# Substitutions in a minibinder against PhnN

The target was the bacterial ribose 1,5-bisphosphate phosphokinase PhnN.

Target sequence: MSGKLFYIMGASGAGKDSVLNSARAALADTANCCIAHRYITRAADAGAENHLALSDAEFEFRKSNGLFKMHWAANGLQYGIGIEVDQWLAAGVNVLMNGSRAYLATAQDIDVSLVAIYIDVDSDCLRQRLMARGRESEAEIEQRLIRHAQLAKSLPGDVNRIDNSGDLNVACTQLMTLLTEF

Starting minibinder: MSEAERIVDMLMELFRQIVARLDELSEQEVFQIIFDYVHNEVSEEDKEAFKFLLSSLGDPDDVIEMLFDLKDNPKSFDESRDEFIRELEKYLNR

Computed backbone of the complex, before any changes:
């Protein structure tokens, strides 16, 4: 029986990375799951992600030889998920990947059985986080909340939602439940 | 003008151009515009510094939110210029 690919997205400010980091210790033991590293055309020491760095030329070589299961461009960079994920799935291992909202429809065409997950927070929680940060005016915060609500409505109905408005452990438990139910 | 100032000003101009059209662009179109700029308009010698600057803004979804913030409050981008320059100068001198 094959494992499932879990395509993780999150609203800006919802704490997707915190949820993934908190769950990391339990993934192998409880959910038979690993996180797929992304191949990214940026230096290994750039950004916060533990990614597999490729030059533009190395990325293009892999892409043209069919070595990526999925690939997309964003922020002037290219991102790849390697074909090794197909071997892990065939062996019955569940795989988490960091995805993007923009690529979801293409990803679903590539892997029709993938489980899409959206990590979100309610509007009151987001307001309080933005107010505590102190970078935005009250009017700017309200515009962000309007966009946040619009983005949540635009998601396909088959996307599984995780609420990270409370304790991080609650969101982490929701994630582990999804990983073990599919 | 220093190397860092020039590269930051390139990013700021690119983002202003995107913001001017933001209501008519999908997220995929925004990402394609940025990708095409990096690969067609940024010189090979500036490319890694430019990519570093873009990466320092966050994940792609965070960049989309920042573009909408800039649309709503254009002054915030100008206020961040010196910070972007300082961050890029650290990277260039590592």
């Amino acid at each position: 029986m094959s494992g499932k690919l879990f395509y993780i997205m999150g609203a800006s400010g919802a704490g997707k990375d915190s949820v993934l980091n908190s769950a990391r210790a339990a993934l192998a033991d409880t959910a038979n799951c690993c996180i797929a590293h992304r191949y990214i055309t940026r230096a290994a020491d750039a950004g916060a992600e533990n990614h597999l760095a490729l030059s533009d030329a190395e990325f293009e070589f892999r892409k043209s030889n069919g070595l990526f299961k999925m690939h997309w461009a964003a922020n002037g960079l290219q991102y790849g998920i390697g074909i090794e994920v197909d071997q892990w799935l065939a062996a019955g291992v569940n795989v988490l990947m960091n995805g993007s909202r923009a690529y979801l429809a293409t990803a679903q065409d590539i892997d029709v059985s993938l489980v899409a997950i959206y990590i979100d927070v309610d509007s009151d929680c987001l307001r309080q986080r933005l107010m505590a940060r102190g970078r935005e005016s009250e009017a700017e915060i309200e515009q962000r909340l309007i966009r946040h609500a619009q983005l949540a409505k635009s998601l396909p109905g088959d996307v599984n939602r995780i609420d990270n408005s409370g304790d991080l452990n609650v969101a982490c438990t929701q994630l582990m439940t999804l990983l073990t139910e599919f | 003008m220093s190397e860092a100032e020039r590269i930051v000003d390139m990013l700021m101009e690119l983002f202003r151009q995107i913001v001017a059209r933001l209501d008519e662009l999908s997220e995929q179109e925004v990402f394609q515009i940025i990708f095409d700029y990096v690969h067609n308009e940024v010189s090979e010698e500036d490319k890694e510094a430019f990519k570093f600057l873009l990466s320092s803004l966050g994940d792609p979804d965070d960049v989309i939110e920042m573009l909408f913030d800039l649309k709503d409050n254009p002054k915030s981008f100008d206020e961040s210029r010196d910070e972007f320059i300082r961050e890029l100068e650290k990277y260039l001198n590592r």

Every structure and outcome here was computed, and none was tested experimentally.

1. We began with F31M+D61Q+V63D. The binder's F31 lay against target A74 and A102, D61 formed a salt bridge with target R101, and V63 rested on target N75. When it came to this variant, predicted binding got worse than that of its parent, the starting design. M31 kept only A74, Q61 traded the bridge for a hydrogen bond to the target's G10 backbone, and D63 just grazed N75. Any of these losses could have mattered.

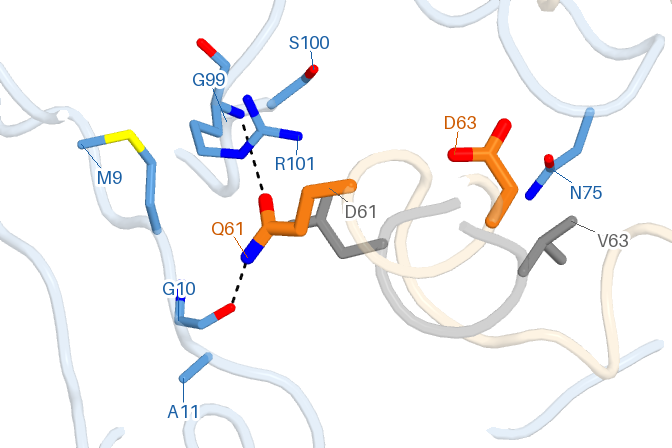
D61Q+V63D near target G10, N75 and R101, with old side chains gray, new ones orange and target residues blue. The close-ups each come from a single predicted structure, whose polar contacts are dashed; the text goes by what most predictions agree on, which may be fewer bonds.

2. Next came D61Y alone, at the helix 4 aspartate paired with target R101. Set against the parent, this variant was a far weaker predicted binder. Tyrosine still leaned on R101 but could not offer a negative charge, which suggested that touching the arginine was not enough.

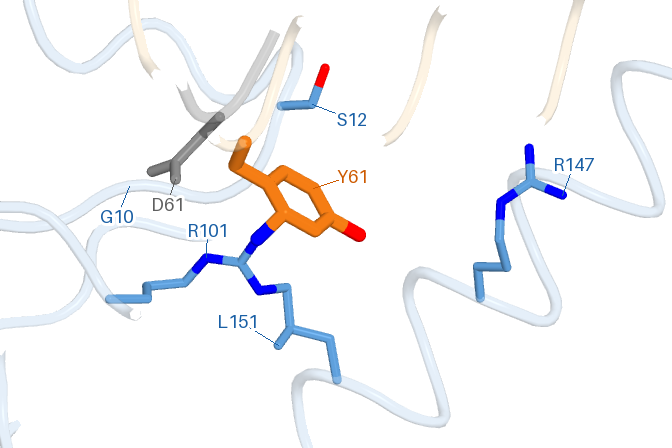
D61Y beside target S12, R101 and R147.

3. In L54F+F68Y+F84L, the binder's L54 had touched target N75, F68 had touched target R147, and F84 had no lasting contact. By the calculations, the combination appeared to boost binding, and it became the parent. F54 and Y68 kept the same partners, while binder H39 gained a hydrogen bond to the target's G76 backbone. The larger ring at 54 may have covered N75 better, although three changes shared the result.

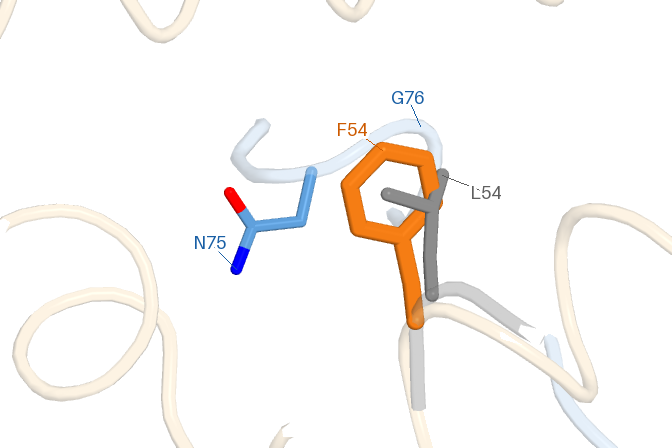
L54F beside target N75 and G76.

4. Then came K51R+S55G+D69E. Binder K51 bridged to target D56, hydrogen-bonded to the T41 backbone and touched L77. Binder S55 skimmed the target's R42 loop, and D69 paired with target R147. Here, predicted binding got worse. R51 kept D56 but moved its hydrogen bond to G76, G55 offered little contact, and E69 lost its bridge and approached target E136. Preserving charge apparently did not preserve geometry.

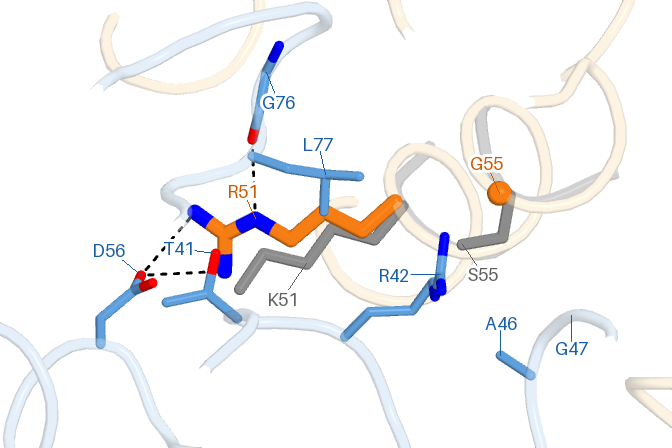
K51R+S55G among target T41, R42, D56, G76 and L77.

5. E27R+P60D+D61L replaced two binder acids paired with target R101, and a proline nestled against target A74, N75 and Y79. Compared with the parent, it was a much weaker binder in the prediction. R27 found no stable partner, D60 kept A74 and hydrogen-bonded to target S100, and L61 touched R101 and target L151. Losing both bridges to R101 was a plausible cause.

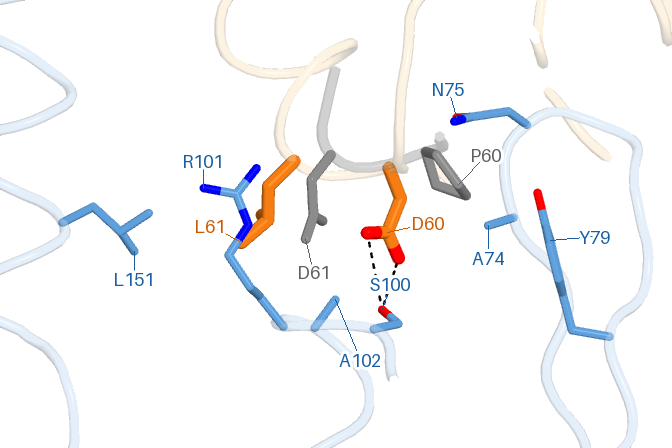
P60D+D61L near target A74, Y79, S100 and R101.

6. I34Q changed a helix 2 isoleucine that rested on target N75. The prediction indicated a boost in binding, so this became the parent. Glutamine hydrogen-bonded to the N75 backbone, and binder G58 regained a backbone hydrogen bond to that residue. An amide probably suited this polar loop better than a hydrocarbon did.

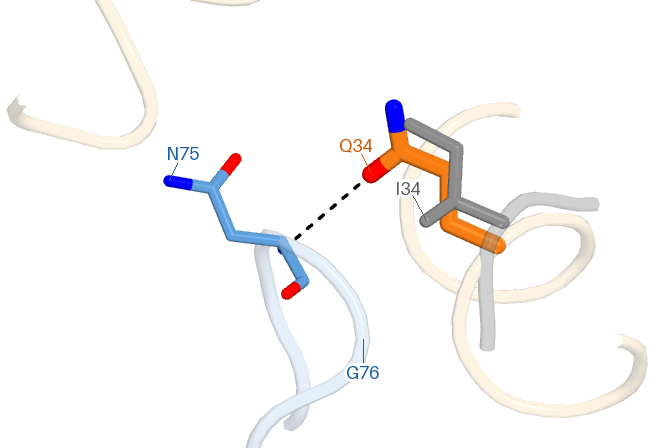
I34Q beside target N75 and G76.

7. D61P+E65G+Y68F altered helix 4, where D61 paired with target R101, E65 with target R144 and R147, and Y68 lay along R147. With these substitutions, modelled binding got worse. P61 touched target S12, G65 scarcely reached the arginines, and F68 kept its contact. The likely cost was removing acids from a basic surface.

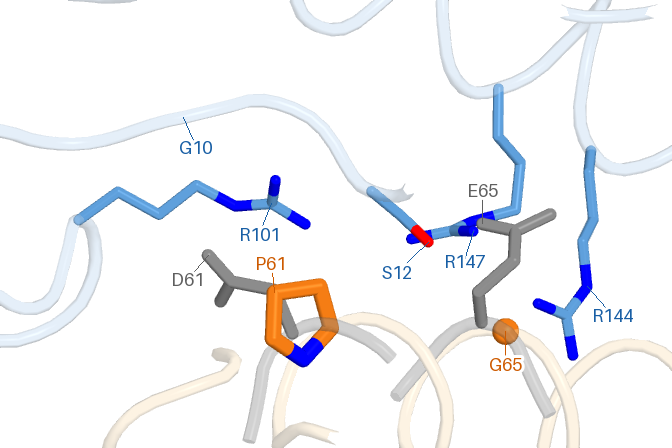
D61P+E65G near target S12, R101, R144 and R147.

8. In D59E+N73D+S76T, binder D59 had brushed target K16, R38 and N75, while N73 brushed target E140 and S76 hydrogen-bonded to it. Beside the parent, this was a roughly equivalent predicted binder, and it was not kept. E59 bridged to R38 but neared target E49, D73 sat against the like-charged E140, and T76 lost the hydrogen bond. Gains and losses may have cancelled.

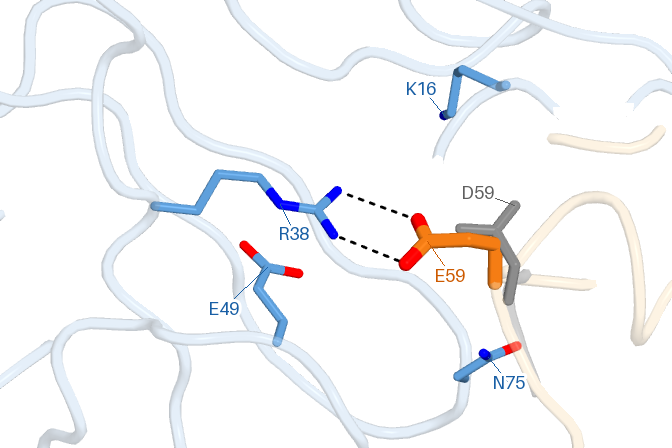
D59E among target K16, R38, E49 and N75.

9. F54R+D62N replaced the binder ring covering target N75 and G76, and an aspartate hydrogen-bonded to target S12. In the model, this appeared to compromise binding severely. R54 hydrogen-bonded to N75, but binder Q34 and G58 lost their own bonds there, and N62 merely touched S12. The new polar contacts may not have repaid those lost, along with the ring.

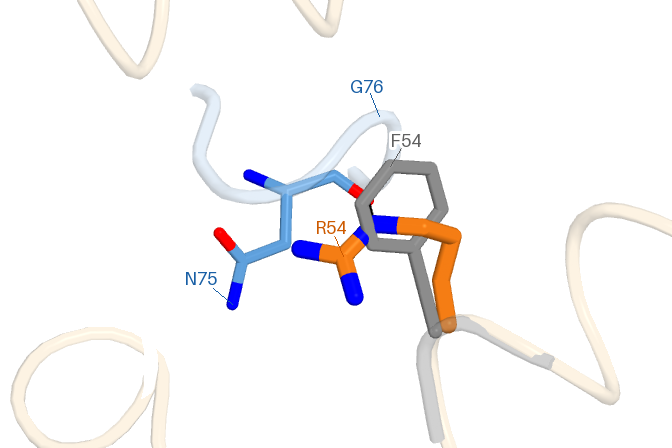
F54R beside target N75 and G76.

10. We then had F31H+A49G. Binder F31 touched target A74 and A102, whereas A49, in helix 3, had no regular partner. For this pair, predicted binding got better, giving a new parent. H31 retained only A74, and G49 made no lasting contact. Elsewhere, binder F52 met target A46 and S55 hydrogen-bonded to target R42. Helix 3 may have settled differently, but the substituted residues' contacts did not explain the gain.

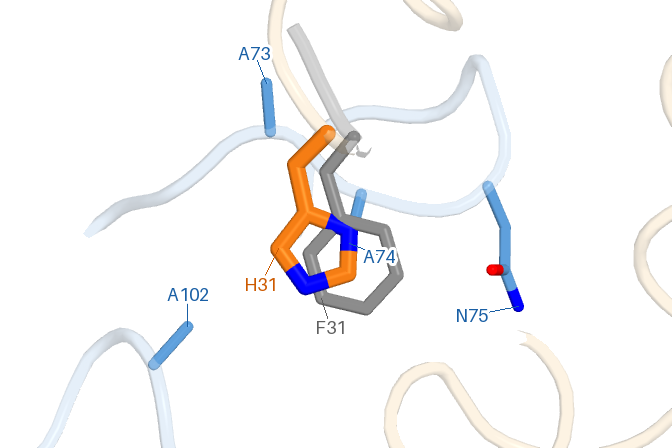
F31H near target A73, A74, N75 and A102.

11. E48F+E65S removed two binder glutamates. E48 grazed target A43, and E65 by now touched target S12 and paired with R101. Against the parent, the variant was a weaker predicted binder. F48 found no partner and S65 only brushed S12, pointing to the lost salt bridge as a likely cause.

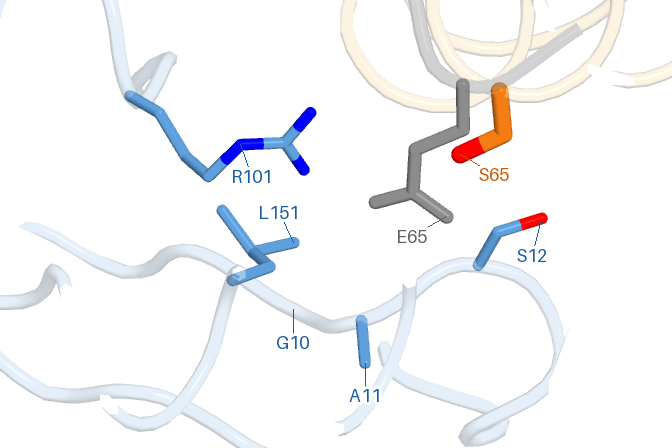
E65S near target S12 and R101.

12. S76T was tried alone, at a helix 5 serine that no longer held any target contact. Computationally, it appeared to be about neutral, and the parent stayed. Threonine also stayed clear of the target, so the extra methyl group presumably had little to affect.

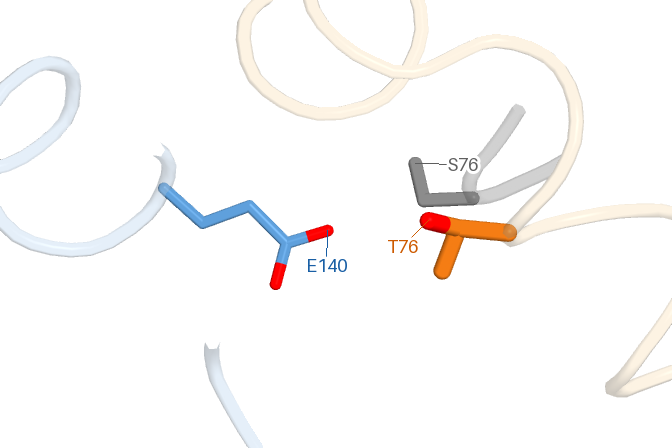
S76T near target E140.

13. In E27V+F52M+E65A, both binder glutamates had paired with target R101, and F52 had rested on target A46. As for this combination, computed binding got worse. V27 touched target A102, M52 kept A46, and A65 hardly reached target R147. The added nonpolar contact seemed a poor exchange for the salt bridges.

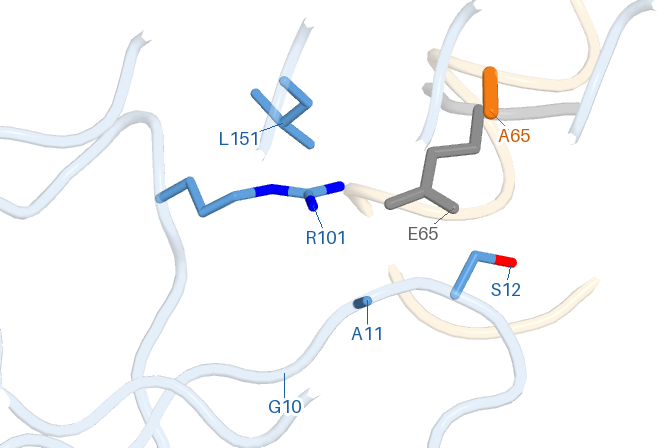
E65A near target S12, R101 and L151.

14. E27Y+F52Y again changed the binder's E27, paired with target R101, and F52, lying on target A46. Relative to the parent, it was predicted to be a weaker binder. Y52 held its contact, but Y27 only skimmed target A102 and L151, and binder D59 lost its bridges to target K16 and R38. Poorer charge pairing was the probable reason.

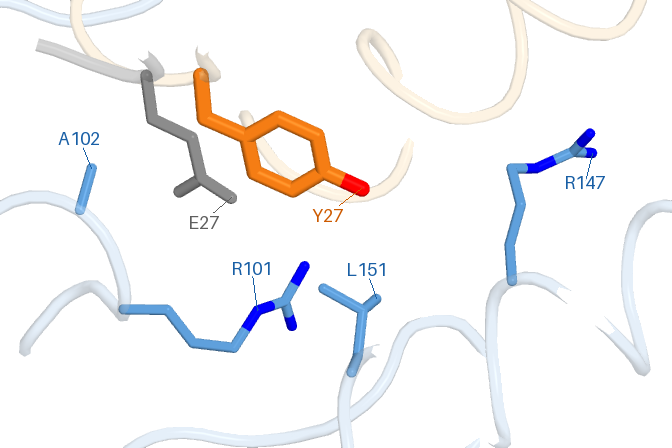
E27Y near target R101, A102 and L151.

15. E65R+D69Y replaced binder acids paired with target R101 and R144, respectively. According to the prediction, this appeared to compromise binding badly. R65 lay against target R144 and R147, and Y69 touched target Q143. Both bridges were gone, and placing a positive charge among arginines probably added repulsion.

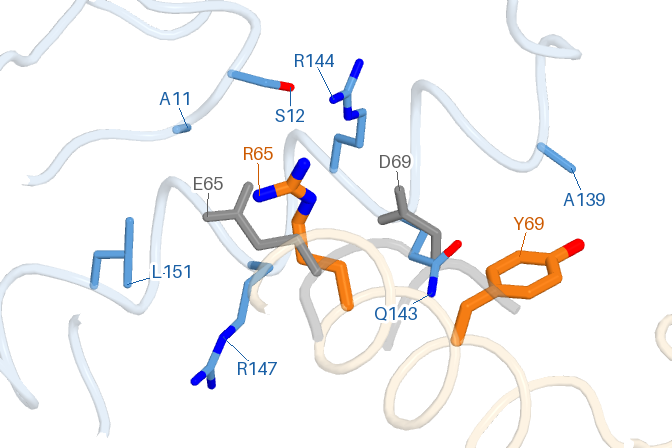
E65R+D69Y near target Q143, R144 and R147.

16. In E48I+G58A+D61Y, binder E48 had brushed target A43, and G58 had made a backbone hydrogen bond to target N75. Binder D61 had touched target S100 and held R101 by a salt bridge and a backbone hydrogen bond. With these three, predicted binding got far worse. I48 and A58 had no stable contacts, while Y61 kept D61's contacts except the bridge. That echoed D61Y alone, though losing the flexible loop glycine may also have hurt.

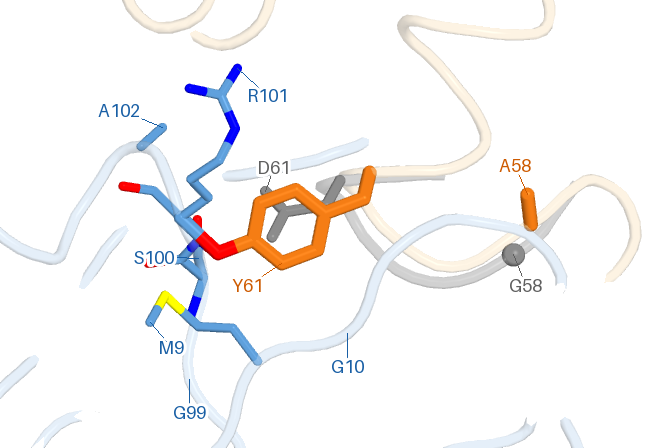
D61Y+G58A near target G99, S100 and R101.

17. F54L restored the binder's original leucine in place of the ring spanning target N75 and G76. Set against the parent, it was a weaker predicted binder and was dropped. Leucine reached only N75, and binder S55 lost its hydrogen bond to target R42. This single substitution supported the idea that the broader ring fitted the loop better.

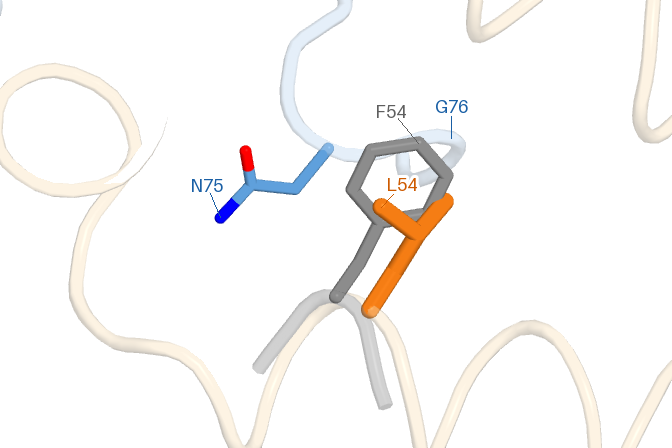
F54L beside target N75 and G76.

The best design was variant 10, carrying F31H+I34Q+A49G+L54F+F68Y+F84L. It was predicted to bind far better than the start, with a confidently modelled interface.

Final sequence: MSEAERIVDMLMELFRQIVARLDELSEQEVHQIQFDYVHNEVSEEDKEGFKFLFSSLGDPDDVIEMLYDLKDNPKSFDESRDELIRELEKYLNR

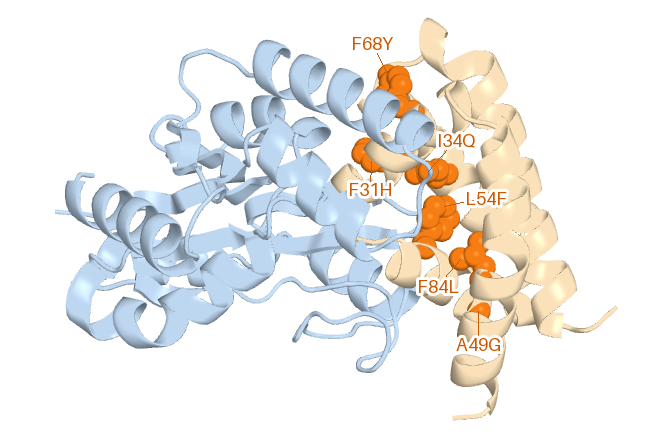
The final complex, with the target pale blue, the binder pale orange and side chains that differ from the start as orange spheres.

So what did this target want? The predictions favored acids facing its basic surface: binder E27, D61 and E65 around target R101, D69 at target R144, and D59 at target K16 and R38. The evidence was clearest for D61, since the others were changed only in combinations.

Around target N75 and G76, the predictions favored phenylalanine at binder position 54 and glutamine over isoleucine at 34, although the glutamine's hydrogen bond did not persist in the final model. Binder G58 supplied a backbone hydrogen bond there, P60 and V63 supplied nonpolar contact, and K51 paired with target D56 nearby. Binder H31, G49, Y68 and L84 came with improved variants but were never tested singly, and position 76 accepted serine or threonine.

The changes to avoid, by these predictions, were neutral or positive residues in place of the acids facing the arginines, and leucine or probably arginine in place of the binder's ring at 54.